The binder covers a surface of peptide methionine sulfoxide reductase MsrB formed mostly by loops and strands, where aromatic side chains and a methionine lie among threonines, arginines and acidic residues.

Target sequence: MSDDMKNKPEEYWKEKLTPEQYRVLREKGTEMAFTGKYVDNHDDGTYTCGACGHELFASGTKFDSGSGWPSFTDPLNQEHVELHDDTSFGARRTEVTCANCGAHLGHVFDDGPVDKGGQRYCINSVSLDFEPKKDA

Starting design, an 89-residue minibinder: GLTEEEKEELREVAENGEEEEFKEAFKEDLLEEFGDDEVEGFDVSEMVNDEEFDLDYWNYAPPRLRRRLRRFYFRFARRWLRRRRARRQ

All structures here are computed, and effects on binding are judged from the modelled interfaces rather than measured.

At the start, the binder's helices 1 and 2 lie against target E20, R23 and the loop from M32 to T35. Helix 4 reaches target W69 and F109, the loop before it meets target F89, and helix 5 rests against target A33 and F34. Each variant changes the best binder so far, called the current lead.

## Variant 1: R66→K

R66→K gives a predicted binder about as good as the starting design, which remains the current lead. From helix 5, either side chain forms a salt bridge with target D111 while lying near the like charge of target R120. Lysine keeps the positive charge, which probably explains why it can stand in for arginine.

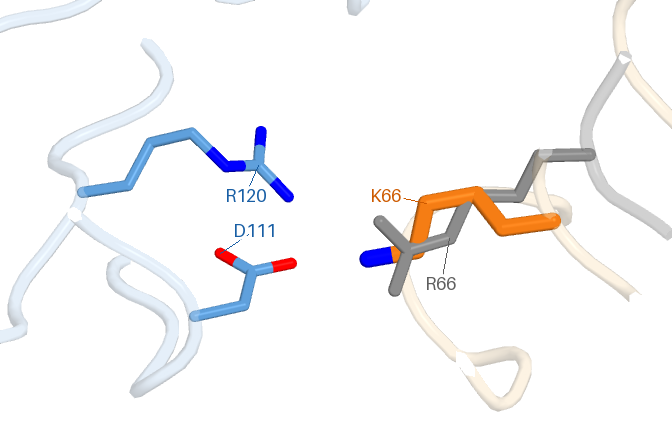
R66→K is shown with the old side chain in gray, the new one in orange, and target D111 and R120 in blue. The close-ups each come from a single predicted structure, whose polar contacts are dashed; the description keeps to bonds found in a majority of the models.

## Variant 2: K7→M + F22→Q

With K7→M + F22→Q, the design is a far poorer predicted binder and is set aside. In the current lead, K7 of helix 1 lies against target F34 and T35, and F22 of helix 2 touches target M32. The variant cannot be placed reliably on the target, so its contacts are unknown. A polar glutamine may weaken hydrophobic packing at position 22, but either change could be responsible.

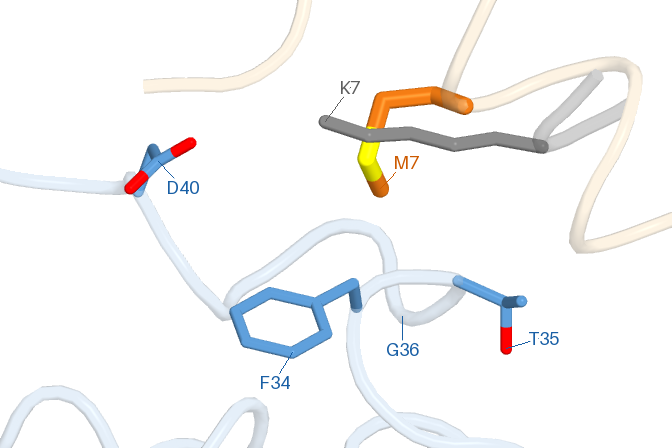
K7→M is shown with target F34, T35, G36 and D40.

## Variant 3: D43→S + W80→F

D43→S + W80→F yields a better predicted binder, which becomes the current lead. Neither loop position 43 nor position 80 in helix 5 touches the target consistently, before or after. The contacts do not explain the gain, and neither change can be credited alone.

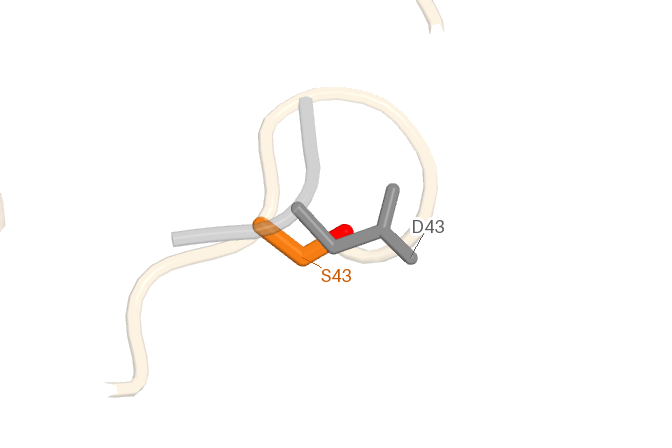
D43→S is shown with no target residue near enough to draw.

## Variant 4: G35→A

After G35→A, the design is neither a better nor a poorer predicted binder, and glycine stays. This binder loop position makes no lasting contact with the target in either form, so the added methyl group appears to have little to offer.

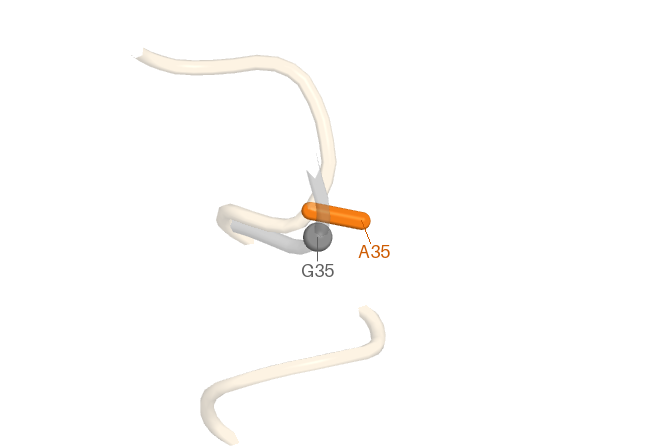
G35→A is seen close up, with no target residue in drawing range.

## Variant 5: R11→Q + D56→Y

Combining R11→Q + D56→Y makes a better predicted binder, and both changes are carried forward. In helix 1, glutamine keeps the hydrogen bond that arginine makes to the backbone of target T35. In helix 4, D56 rests against target W69, whereas Y56 lies against target T30 and H107 and hydrogen bonds to R93 and H107.

Binder F42 and Y57 also come to touch target F89, and binder L55 reaches target W69, although binder Y60 loses a hydrogen bond to target R93. Tyrosine offers both a ring for packing and a hydroxyl for polar partners. That makes it the likelier source of the gain, though this variant does not separate the changes.

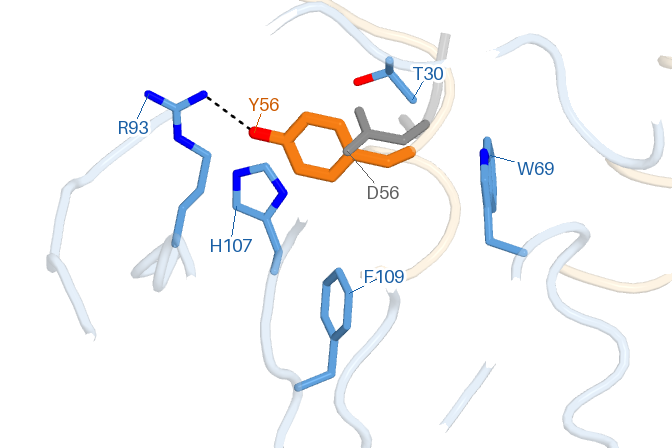
D56→Y is shown among target T30, W69, R93, H107 and F109.

## Variant 6: D50→S + R66→D

D50→S + R66→D produces a much poorer predicted binder, and neither change is kept. Binder loop residue D50 touches target F89 and hydrogen bonds to its backbone, while serine only grazes it. At position 66, aspartate loses the salt bridge to target D111 and finds no consistent partner.

The binder also shifts on the target, losing the contacts of its D54 and Y56 with target T30 while its N59 gains a hydrogen bond there. Charge reversal near target D111 is a plausible cause, but the weakened loop contact may contribute.

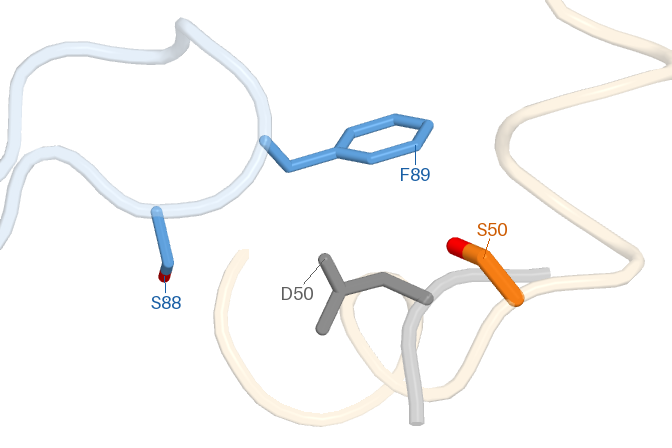
D50→S is shown beside target S88 and F89.

## Variant 7: Q11→T + Y56→I

The variant Q11→T + Y56→I is a poorer predicted binder than the current lead, which stands. The shorter threonine loses the hydrogen bond to the backbone of target T35. Isoleucine fits against target T30, W69 and C122, but its hydrocarbon side chain cannot reproduce tyrosine's hydrogen bonds to target R93 and H107. The lost polar contacts may outweigh both this packing and a new hydrogen bond from binder Y60 to the backbone of target R92.

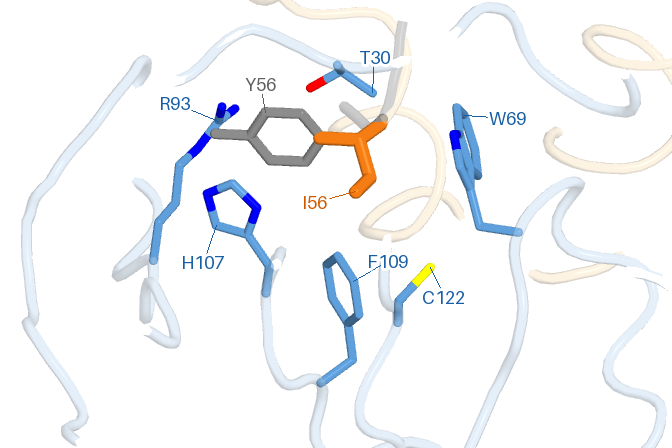
Y56→I is shown with target T30, W69, R93, H107, F109 and C122.

## Variant 8: A14→M + Y56→H

A14→M + Y56→H results in a poorer predicted binder and is dropped. In helix 1, A14 only brushes target E20 and R23. Methionine reaches target M32, but binder V13 loses its own contact with that residue. Histidine at position 56 hydrogen bonds to target T30 and touches W69 and H107, without tyrosine's hydrogen bonds to R93 and H107. A smaller polar ring may not span this site as well, although methionine could share the blame.

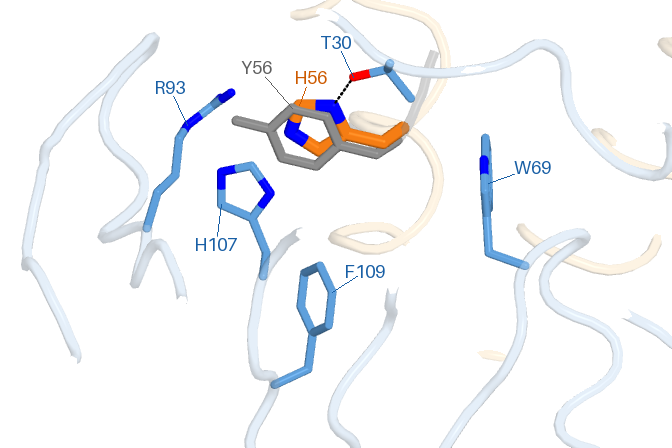
Y56→H is shown among target T30, W69, R93, H107 and F109.

## Variant 9: N59→Y

N59→Y alone makes the design a far poorer predicted binder, so asparagine stays. From helix 4, N59 touches target F109 and hydrogen bonds to target R120. Tyrosine spreads across target S67, W69, F109 and C122, but bonds to R120 through its backbone instead. Elsewhere, binder V13 and F42 lose contact with target M32 and F89, respectively. The broader packing apparently cannot make up for the lost amide interaction and these disturbances.

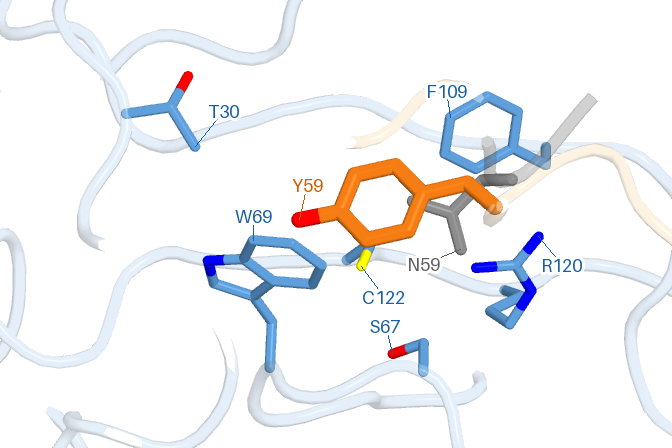
N59→Y is shown with target S67, W69, F109, R120 and C122 among its neighbours.

## Variant 10: E19→Y

With E19→Y, the design is a far better predicted binder and becomes the current lead. In helix 2, E19 lies against target R23 and forms a salt bridge with it. Tyrosine gives up the charge pairing but still touches R23 and also reaches target M32, while binder E15 gains contact with target E20.

An exposed salt bridge often contributes little because water competes for both charges. An aromatic ring can pack well with both arginine and methionine, which probably makes it the better fit here.

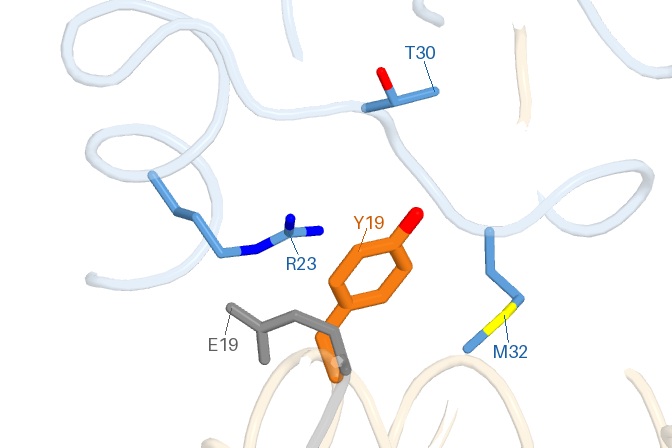
E19→Y is shown beside target R23, T30 and M32.

## Variant 11: W58→K

W58→K turns the current lead into a much poorer predicted binder and is not adopted. The tryptophan in helix 4 nestles against target A33, F34 and W69 and hydrogen bonds to the backbone of target S67. Lysine keeps a bond to that backbone but loses the packing, and binder D54 and Y60 also lose some packing. The large nonpolar face of the ring therefore seems to be what matters.

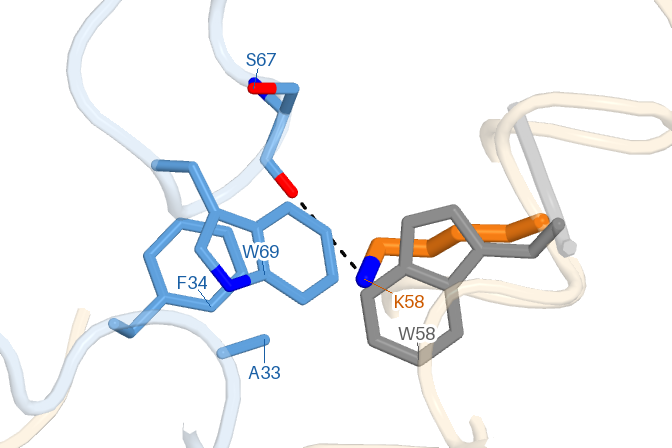
W58→K is shown with target A33, F34, S67 and W69.

## Variant 12: L10→H

L10→H leaves the design a poorer predicted binder, and leucine is retained. Both side chains reach from helix 1 to target M32 and T35, but with histidine, binder L55 loses target M32 and binder E15 loses target E20. A flat, more polar ring may suit the cluster around the methionine less well, even though its own partners are the same.

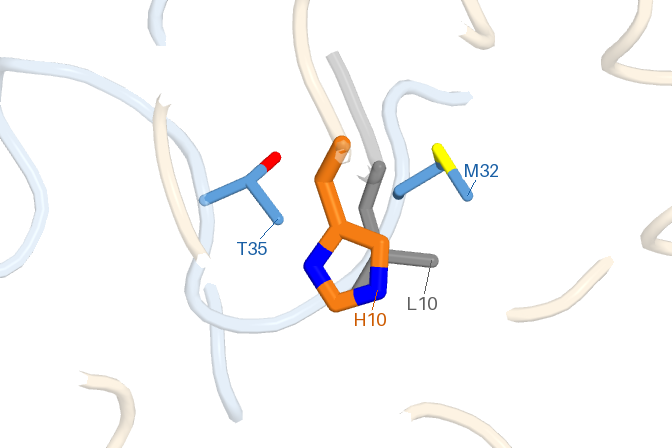
L10→H is shown next to target M32 and T35.

## Variant 13: L10→V + N59→V

Together, L10→V + N59→V give a far poorer predicted binder, and the current lead stands. No dependable arrangement of the complex emerges, so only the old contacts offer clues. Valine may fall short of target M32 and T35 at position 10, and at position 59 its side chain cannot hydrogen bond to target R120. Its branching close to the backbone also tends to suit helices poorly. The share due to each change is unknown.

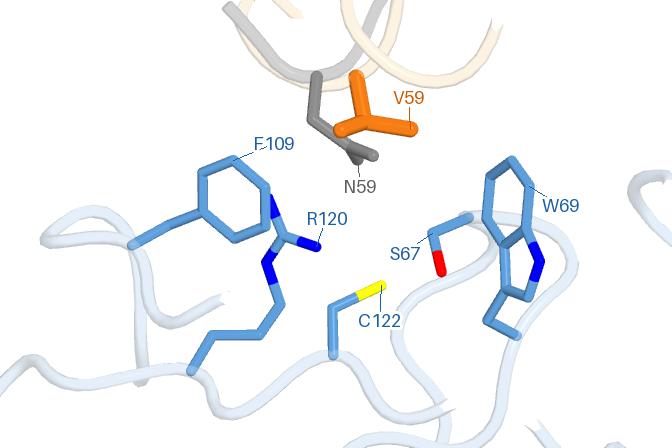
N59→V is shown with target S67, W69, F109, R120 and C122.

## Variant 14: Q11→R + F74→A

As a predicted binder, Q11→R + F74→A is on a par with the current lead and does not replace it. Arginine keeps the hydrogen bond to the backbone of target T35 and adds packing there. Alanine in helix 5 gives up the contact with target F34, which binder L2 also loses. F74 may be dispensable, or the two changes may offset each other.

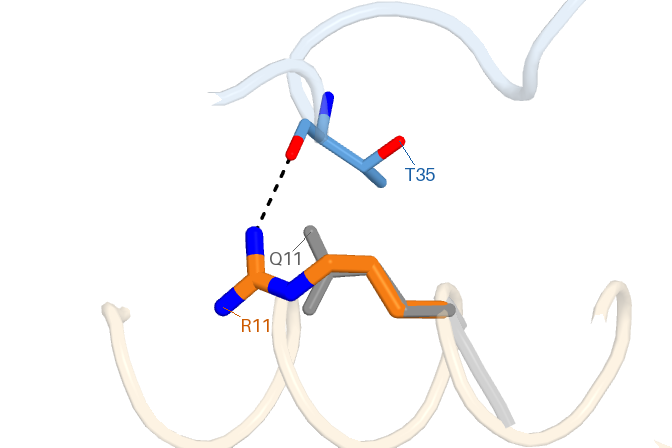
Q11→R is shown beside target T35.

## Variant 15: Q11→S

Q11→S gives an essentially equivalent predicted binder, so glutamine remains. Serine scarcely reaches target T35 and loses the hydrogen bond to its backbone. Meanwhile, binder K7 gains a salt bridge with target D40, and binder L2 leaves target F34. The bond from position 11 appears to be minor or readily compensated.

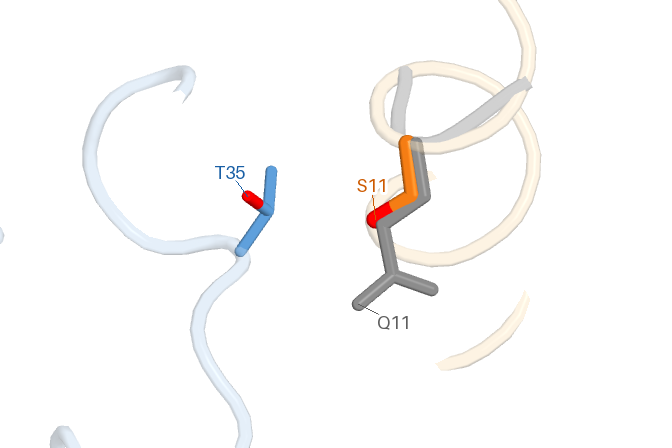
Q11→S is shown with target T35.

## Variant 16: Y19→A + N59→W

The design carrying Y19→A + N59→W is a poorer predicted binder and is not kept. Alanine still touches target R23 but no longer reaches M32. Tryptophan lies against target S67, F109 and R120 without asparagine's hydrogen bond, and binder W58 loses contact with target F34. New salt bridges, from binder K7 to target D40 and from binder E20 to target R23, apparently do not compensate. Either change could account for the decline.

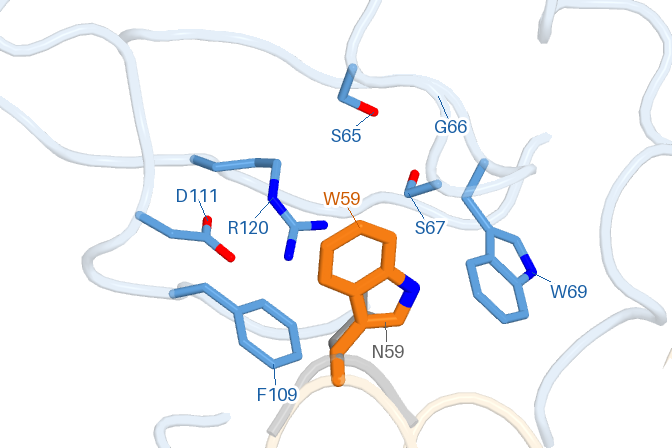
N59→W is shown with nearby target residues including S67, W69, F109 and R120.

## What the target wants from a binder

The best design is variant 10, a far better predicted binder than the start, with a confidently modelled interface. It carries R11→Q + E19→Y + D43→S + D56→Y + W80→F.

Final sequence: GLTEEEKEELQEVAENGEYEEFKEAFKEDLLEEFGDDEVEGFSVSEMVNDEEFDLYYWNYAPPRLRRRLRRFYFRFARRFLRRRRARRQ

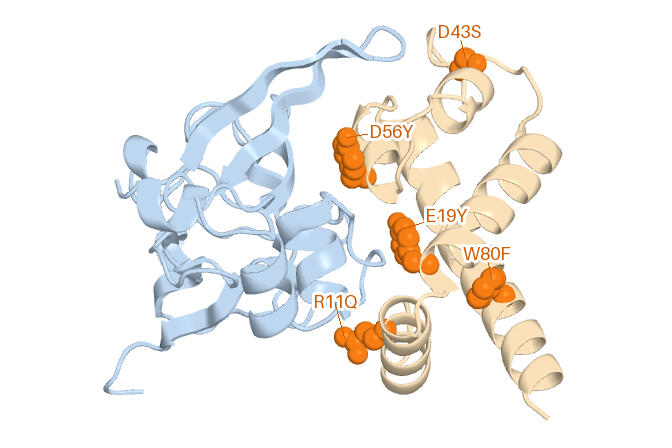
The whole final complex is shown with the target in pale blue, the binder in pale orange, and the side chains that differ from the start as orange spheres.

The predictions favor an interface built around binder helix 4, with aromatic packing joined to specific hydrogen bonds. Position 58 suits tryptophan, set against target A33, F34 and W69. Position 59 suits asparagine, whose small amide bonds to target R120. At position 56, tyrosine reaches target R93 and H107 and appears preferable to aspartate, isoleucine or histidine, although each comparison includes a second change.

Around target M32, the predictions favor largely nonpolar side chains: leucine at binder position 10 and especially tyrosine at 19, which also covers target R23. Either arginine or lysine serves at binder position 66, opposite target D111. Binder position 11 seems tolerant, while S43 and F80 are favored as a pair for reasons the contacts do not reveal.

The predictions argue most directly against lysine at binder position 58, tyrosine at 59 and histidine at 10. Paired changes also caution against valine or tryptophan at 59, an acidic residue at 66, and combining methionine at 7 with glutamine at 22. Added bulk appears to help only where it suits the neighbouring target residues and preserves the important interactions around it.